# Designing a minibinder around an exposed tryptophan of an Abiotrophia acetyltransferase

A tryptophan on one of the target's helices was the landmark of this site. The target was a GNAT-family acetyltransferase from Abiotrophia, and its partner a helical minibinder of 69 residues. All structures and binding changes came from computation, and none was measured.

Target sequence: MTITFREITSDNYSQVLNLKITPEQEAAKFVSPVVRSLADAWFYREEGITYPKAIYSDEDLVGFIMYELDPEEQHVFVWRFLIDQAFQGRGYGRQTIEAVVEMAKQQTQMTKVVADYVDGNEPMKKILLGLGFEETGFDQAINEHIMVYQL

Starting binder: SPRDRRSRLLRELLEGSEDALFEAYYDAFRDDADDEEDREVLRRARGSGANSLYRLLVAAVEAWFRRQR

Co-folded model of the target and the binder:
């Protein structure tokens, strides 16, 4: 099973906006609503480093990711990430972070991949630790553990 | 820095100011507006009797993808 990242376009953005996480994840505020993430990508668009993408498994839309390619920090940063509730528990989350790491290895100026998770998001914690990310800090303003994969 | 950007937005939300977040997005969309459809979005965002952050965010996203064709 292989996932791909596709552009979000006039043809698919409505479907992307309809992606849902579980009620429990929503109540815990583990990830912003997709509409907020896309609006943030628009809001910061002139910086030119933010990449909102749709996640597909074959022809199924299974999730959303927004990452930054930051040449000043020399990192790939996973800013927002979710798998639709109907597709959770199938390994798509792990495969997505693997795909980000592989993409980052092809970026000649990047030194690390940074991904954070909200305190209590155990599924995300397990994915990151299992893929070799290490905790380097905690951001109290946003209640997130800061995880880094060195390239 | 992506963290500074996220902290800024989260702090505004924690201050209980959906109004401040609405005004930031409203101003940014107004400054980006370039046709009557965009101006109608702005009128609806305030003039509905329900200033809705959600409606403004959807409208900004829809205008963004409409213009990229």
């Amino acid at each position: 099973m292989t996932i791909t990242f596709r552009e979000i376009t006039s043809d698919n953005y409505s479907q992307v906006l309809n992606l849902k996480i579980t009620p429990e994840q929503e109540a815990a505020k583990f990830v912003s609503p997709v509409v907020r993430s896309l609006a943030d990508a628009w809001f910061y668009r002139e910086e030119g480093i933010t990449y909102p993408k749709a996640i597909y498994s074959d022809e199924d839309l299974v999730g959303f990711i927004m990452y930054e390619l930051d040449p000043e920090e020399q990192h790939v940063f996973v800013w927002r990430f979710l798998i639709d509730q109907a597709f959770q528990g199938r390994g798509y989350g792990r495969q997505t972070i693997e795909a980000v790491v592989e993409m980052a290895k092809q970026q000649t100026q990047m030194t690390k991949v940074v991904a954070d998770y909200v305190d209590g998001n155990e599924p995300m914690k397990k994915i990151l630790l299992g893929l070799g990310f290490e905790e380097t800090g905690f951001d109290q303003a946003i209640n997130e553990h800061i995880m880094v994969y060195q390239l | 820095s992506p963290r500074d950007r996220r902290s800024r937005l989260l702090r505004e939300l924690l201050e209980g100011s959906e109004d401040a977040l609405f005004e930031a997005y409203y101003d940014a969309f107004r400054d980006d507006a370039d046709d009557e459809e965009d101006r109608e979005v702005l009128r609806r965002a305030r003039g509905s009797g329900a200033n809705s952050l959600y409606r403004l965010l959807v409208a900004a996203v829809e205008a963004w993808f409409r213009r990229q064709r």

That tryptophan, target W42, was surrounded by Y25, A28, F29 and D32 from binder helix 2, and by A60 and W64 from binder helix 4. Helix 4 also ran past target V35, L38 and A39 towards target Y13, while binder helix 1 reached target W79. All edits were made in the binder, each on the best design so far.

## 1. L9P and A24G

The prediction for L9P with A24G was that binding stayed about level. Binder L9 had only grazed target Y44, and proline made no lasting contact. Position 24 brushed target F43 as either alanine or glycine. The binder shifted, bringing its L10 against target F43. Both new residues tend to weaken helices, but they replaced side chains that apparently contributed little. The starting design was retained.

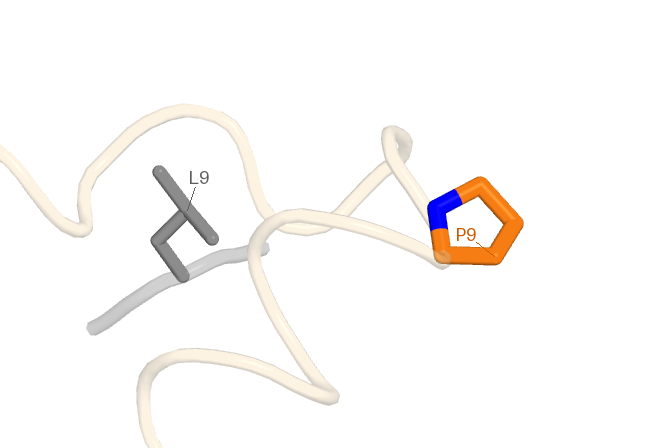
L9P, with the old binder laid onto the new pose and no target residue near enough to draw; close-ups show old side chains in gray, new ones in orange and target residues in blue. In every panel, a dashed line is a polar contact in that particular model; some don't hold up in repeat predictions, and the text doesn't count them.

## 2. L9Q and L10Q

Against the starting design, L9Q with L10Q raised the predicted affinity. In helix 1, position 9 gave up its glancing contact with target Y44, while position 10, previously unengaged, packed against that ring. Binder A24 settled onto target F43, and binder L57 left target V35. Glutamine may have suited this partly exposed edge better than leucine, although neither edit was tested alone. Both were carried forward.

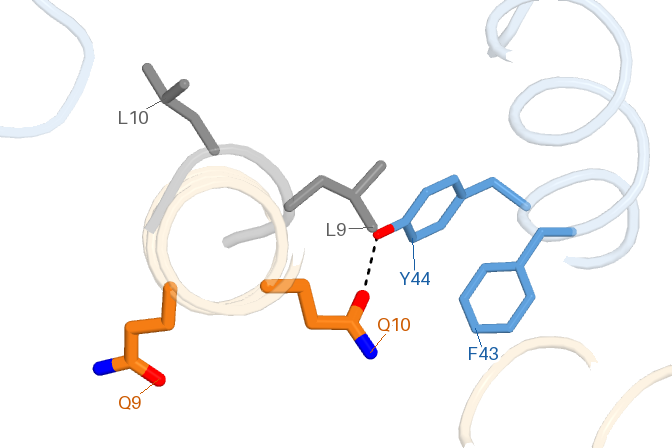
L9Q and L10Q near target F43 and Y44, with the old binder laid onto the new pose.

## 3. L21D and Y25H

The mutant carrying L21D and Y25H was predicted to bind far more loosely, and no reliable complex emerged. In helix 2, L21 had rested on target R36, while Y25 had covered target A39, D40, W42 and F43 and hydrogen-bonded to D40. Aspartate might have paired with the arginine, but the edits together probably removed too much nonpolar surface. They were discarded.

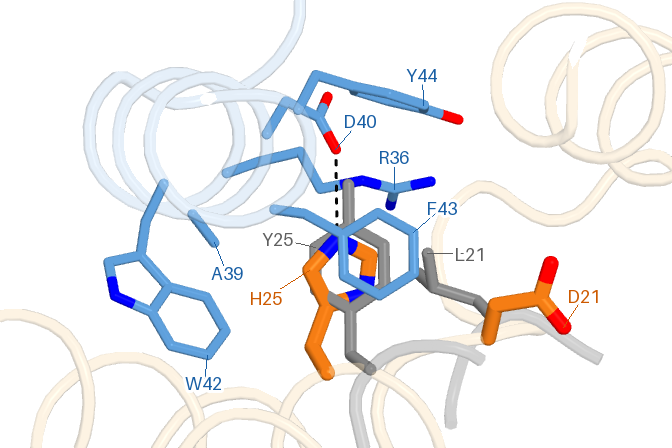
L21D and Y25H beside target R36, A39, D40, W42 and F43.

## 4. Q10I and F65A

Q10I with F65A likely made a much poorer binder, whose position could not be modelled with confidence. Binder Q10 had lain against target Y44, and F65, near the end of helix 4, against target I8, T9 and Y13. Alanine could hardly fill the space of a phenyl ring, though Q10I may have shared the blame. Neither was kept.

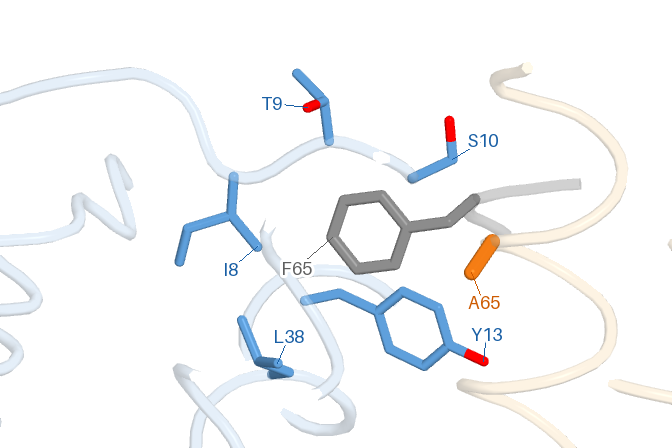
F65A facing target I8, T9 and Y13.

## 5. R8Q and F65L

The combination of R8Q and F65L hurt predicted binding and was dropped. Binder position 8 had no stable contact before or after. Leucine at 65 still met target T9 and Y13 but no longer reached I8. Binder R6 gained packing on target W79, and binder R11 a salt bridge to target D139. The smaller side chain at 65 and the lost charge at 8 were both possible causes.

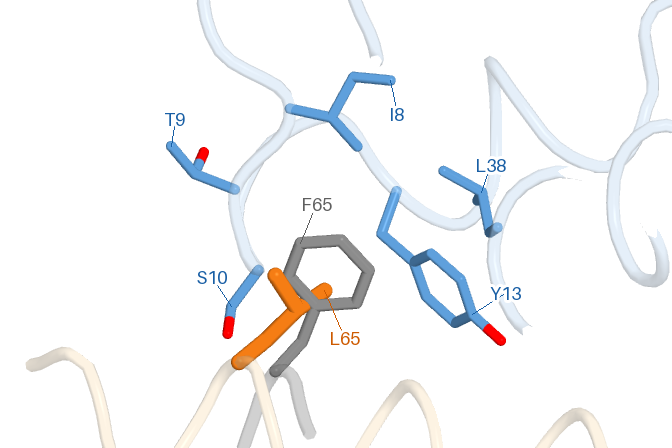
F65L beside target I8, T9 and Y13.

## 6. D32Y

For D32Y, the computed verdict was stronger binding. The aspartate in helix 2 had formed a salt bridge with target R45, whereas tyrosine packed against both R45 and W42. Binder E15 also gained a salt bridge to target R80. A broad ring lying against an indole and an arginine was plausibly worth more than an exposed ion pair. D32Y joined the best design so far.

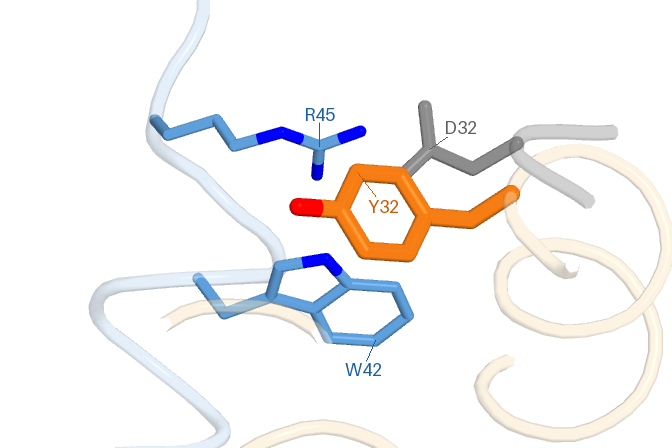
D32Y next to target W42 and R45.

## 7. Y54K and L57H

Relative to the best design so far, Y54K with L57H sharply lowered the predicted affinity, leaving no dependable binding arrangement. In helix 4, Y54 had covered target V35, and L57 had met target R36 and A39. Placing polar side chains on this largely nonpolar patch, with lysine near an arginine, was probably unfavorable. The pair was rejected.

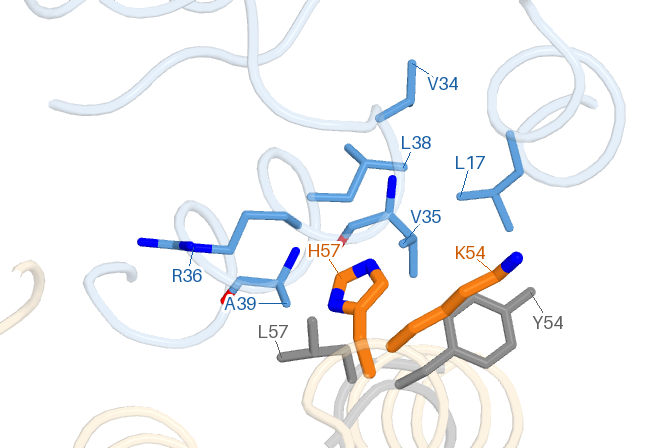
Y54K and L57H near target V35, R36 and A39, with the mutant laid onto the earlier design's pose.

## 8. A28L

The A28L mutant was expected to bind much more weakly and was set aside. Binder A28 had fitted against target W42 and F43, but leucine retained only F43. The binder moved, forming new salt bridges to target E47 and E68 while losing contacts with target W79 and R80, and its A24 left target F43. Because this was a single edit, it suggested that the aromatic pair left room only for a small residue.

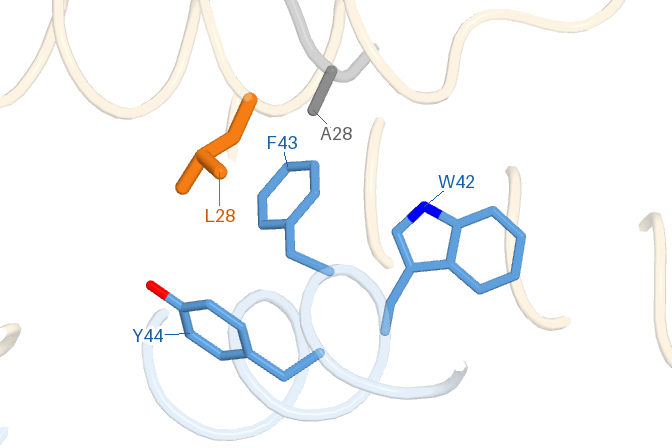
A28L against target W42 and F43.

## 9. L57I and V61I

L57I with V61I gave a binder likely on par with the best design so far, which remained unchanged. Position 57 exchanged target R36 for V35 and kept A39. Position 61 added target V35 to its packing on Y13, L38 and A39, while binder E62 lost target Y13. This face of helix 4 seemed to tolerate modest reshaping when it stayed aliphatic.

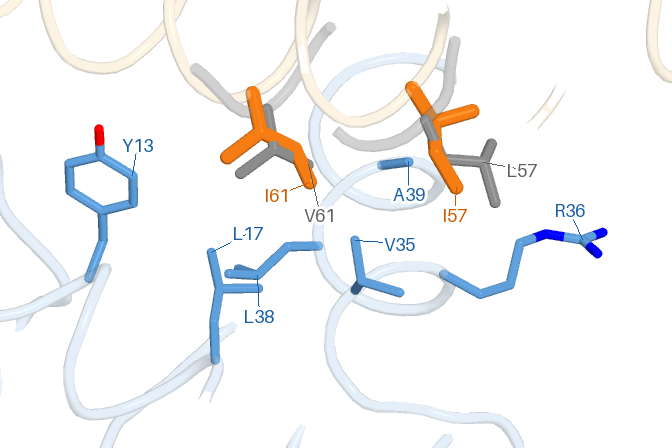
L57I and V61I facing target Y13, V35, R36, L38 and A39.

## 10. R5W and F65L

The R5W and F65L edits were together about neutral for predicted binding and were not adopted. Binder R5 had touched target E73, but tryptophan found no regular partner. Leucine at 65 kept only target Y13. Elsewhere, binder R3 paired with target D70, binder Q10 hydrogen-bonded to target Y44, and binder L57 regained target V35. These gains may have offset the losses, so F65L was not invariably accompanied by a penalty.

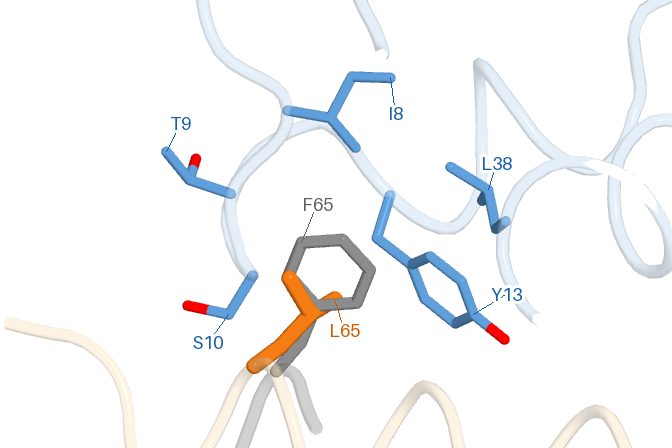
F65L near target I8, T9 and Y13.

## 11. Y25V

The forecast for Y25V was a steep fall in binding. Binder Y25 had packed on target A39, W42 and F43 and hydrogen-bonded to the side chain and backbone of target D40. Valine sustained none of this, and the binder shifted, losing contacts with target W79 and R80 too. The result pointed to tyrosine as an anchor, probably through both its ring and its hydroxyl. Y25 was retained.

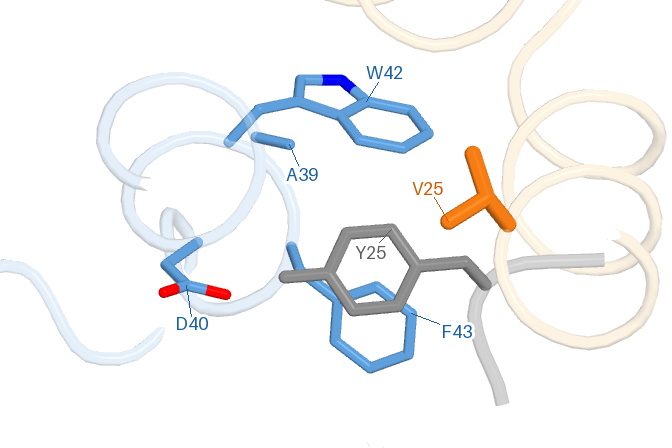
Y25V opposite target A39, D40, W42 and F43.

## 12. F29W and L57P

Compared with the best design so far, F29W with L57P greatly reduced the modelled affinity, and the binder found no convincing placement. Binder F29 had packed on target W42, and L57 on target R36 and A39. Proline could have disrupted helix 4, and the larger ring could have crowded target W42, but the effects were inseparable. Both edits were abandoned.

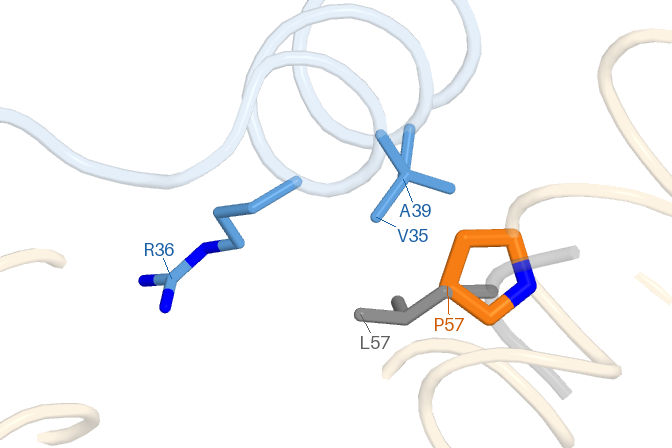
L57P beside target V35, R36 and A39.

## 13. A24S and Y32I

The mutant combining A24S and Y32I was predicted to be a far looser binder and went no further. Serine lost the contact that binder A24 had made with target F43. Isoleucine at 32 kept target W42 but exchanged R45 for F43. The binder shifted, and its Y25 left target A39. Either edit could have disturbed the seating of helix 2, which new helix 1 contacts apparently did not repair.

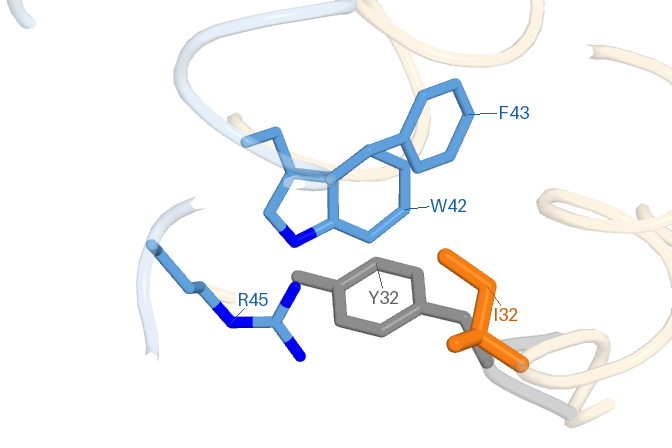
Y32I near target W42, F43 and R45.

## 14. R3Y and Y32Q

R3Y with Y32Q likely yielded a poorer binder and was not carried forward. Binder R3 had scarcely touched target I146, and tyrosine packed on target E47 in a shifted complex. Glutamine at 32 hydrogen-bonded to target R45 but gave up the packing on W42 and R45. This agreed with a preference for a ring over a polar partner for the arginine, although R3Y may have contributed.

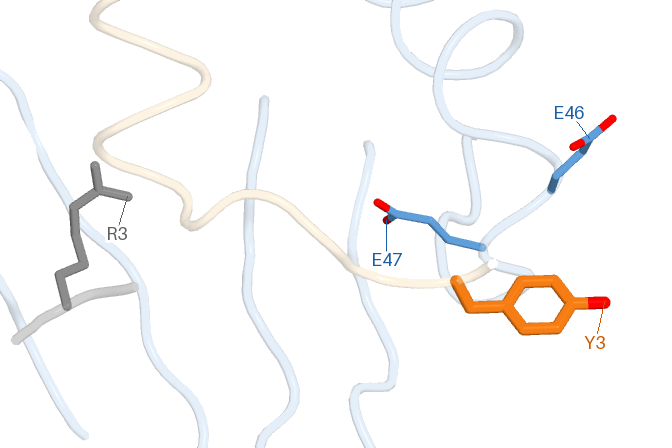
R3Y beside target E46 and E47, with the old binder laid onto the new pose.

## 15. Y25I and F65H

The Y25I and F65H edits severely harmed predicted binding, and no trustworthy complex was obtained. Isoleucine could not supply the hydrogen bonds from binder Y25 to target D40, and histidine offered target I8, T9 and Y13 a smaller, more polar ring. Given Y25V, the loss of tyrosine might have been sufficient alone. The mutant was discarded.

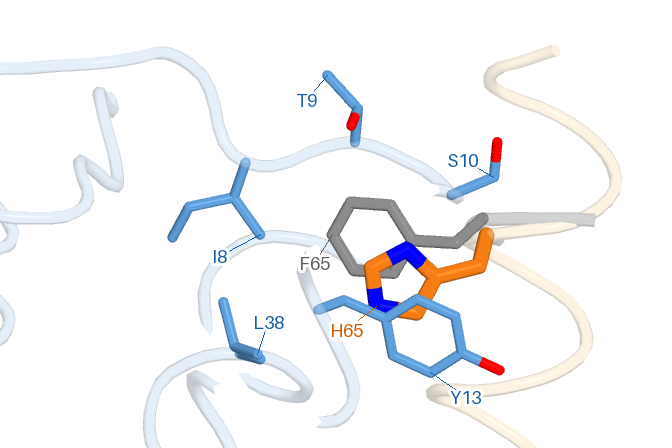
F65H near target I8, T9 and Y13, with the mutant laid onto the earlier design's pose.

## 16. A24L and A28W

For A24L with A28W, computed binding dropped heavily, and the alanines were retained. Binder position 24 still packed on target F43, and position 28 on W42 and F43. Binder W64 gained target L38, while binder L57 lost target A39. These contacts did not explain so large a decline, although crowding would have been consistent with A28L.

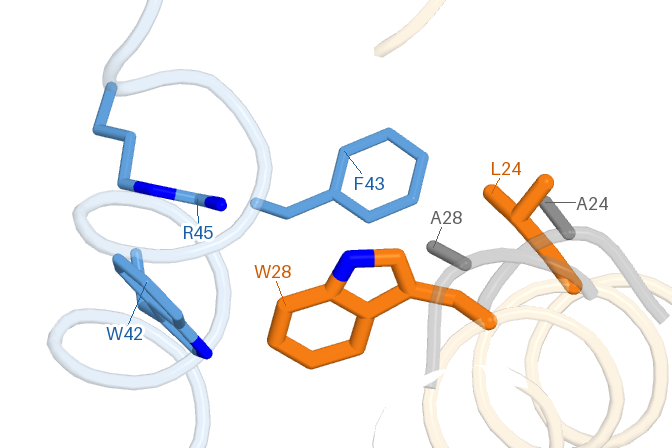
A24L and A28W against target W42, F43 and R45.

## 17. L13W and A60I

With the best design so far as baseline, L13W and A60I increased the predicted affinity. Binder L13 had lacked a stable partner, but tryptophan packed along target K29, V31, S32, P33 and R36, with backbone hydrogen bonding to K29. Isoleucine at 60 kept target W42 and added A39.

The binder shifted, bringing its P2 to target I49, its R3 to target E73 and its R5 to target Y44. Binder R11, E15 and L21 lost target W79, R80 and R36, respectively. Greater buried surface plausibly explained the gain, though neither edit was isolated. Both were carried forward.

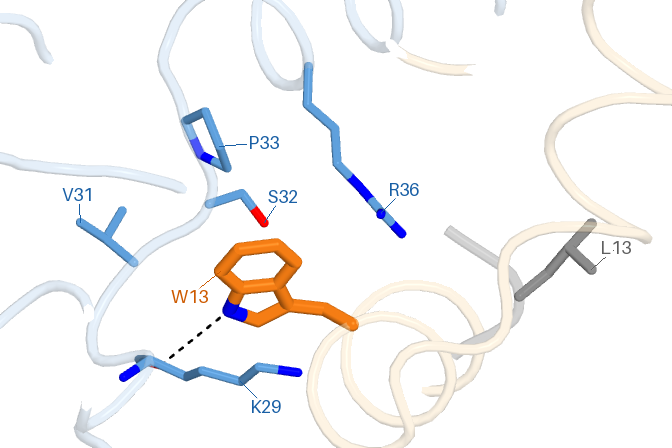
L13W along target K29, V31, S32, P33 and R36, with the old binder laid onto the new pose.

## 18. P2S and A63V

The mutant with P2S and A63V was expected to bind more loosely and was rejected. At the tip of helix 1, position 2 traded packing on target I49 for a hydrogen bond to target D70. Position 63 had no persistent contact in either form. Despite some new packing elsewhere, binder R3 lost its salt bridge to target E73, and binder R6 lost its links to target D70 and H75. That polar network may have outweighed the gains.

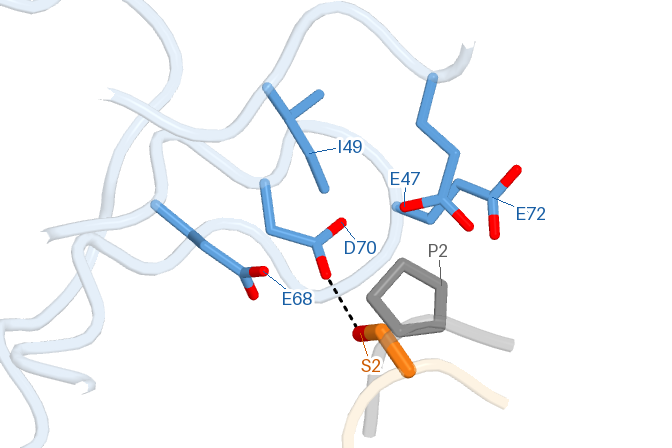
P2S among target I49, E68 and D70.

## 19. R5Q and A24I

R5Q with A24I likely produced a weaker binder and was not kept. Binder R5 had packed on target Y44 and W79 and formed salt bridges with E47 and E68, and glutamine preserved none of these. Isoleucine at 24 still met target F43. The binder moved, and its P2, R3 and R6 also lost contacts. Arginine seemed well matched to this acidic, aromatic patch once helix 1 engaged it, though bulk at 24 may also have mattered.

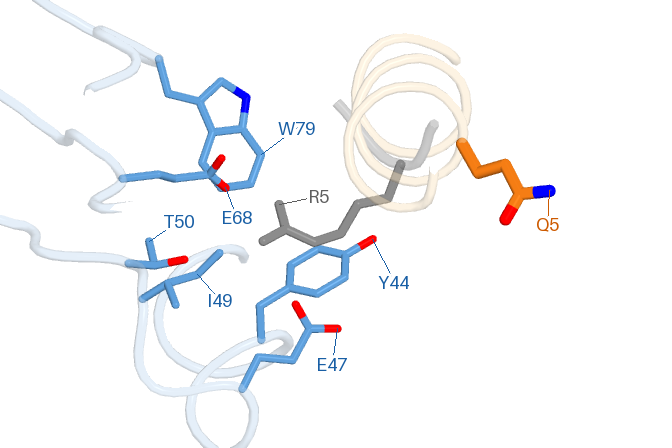
R5Q near target Y44, E47, E68 and W79.

## What the predictions favored

The best design overall was mutant 17, carrying L9Q, L10Q, L13W, D32Y and A60I. It was predicted to bind far better than the starting design, with a confidently modelled interface.

Final binder: SPRDRRSRQQREWLEGSEDALFEAYYDAFRDYADDEEDREVLRRARGSGANSLYRLLVAIVEAWFRRQR

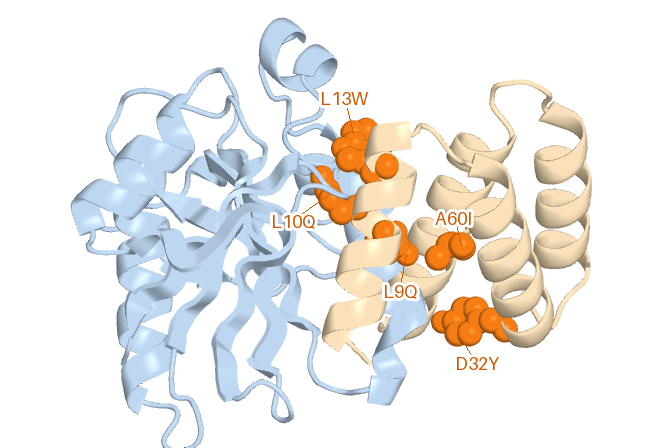
The whole final complex, with the target in pale blue, the binder in pale orange and side chains that differ from the start as orange spheres.

Around target W42, the predictions favored tyrosine at binder position 25, hydrogen-bonded to target D40, a small residue at 28, and an aromatic ring at 32 against target W42 and R45. These preferences had the clearest support, coming from single edits. Binder F29 and W64 completed the enclosure but were not individually tested.

Paired edits suggested that helix 4 needed nonpolar side chains at 57, 60 and 61 over target A39 and its neighbors, and a sizeable hydrophobic residue at 65 against target Y13. In helix 1, the favored arrangement placed tryptophan at 13 along the target's K29 to P33 loop, glutamines at 9 and 10, and arginines at 3, 5 and 6 facing target E47, E68, D70 and E73.

The changes to avoid, according to the predictions, were replacing binder Y25 and enlarging A28. With less certainty, they also argued against bulk at 24, polar residues or proline at 57, alanine at 65, and weakening the arginine network of helix 1.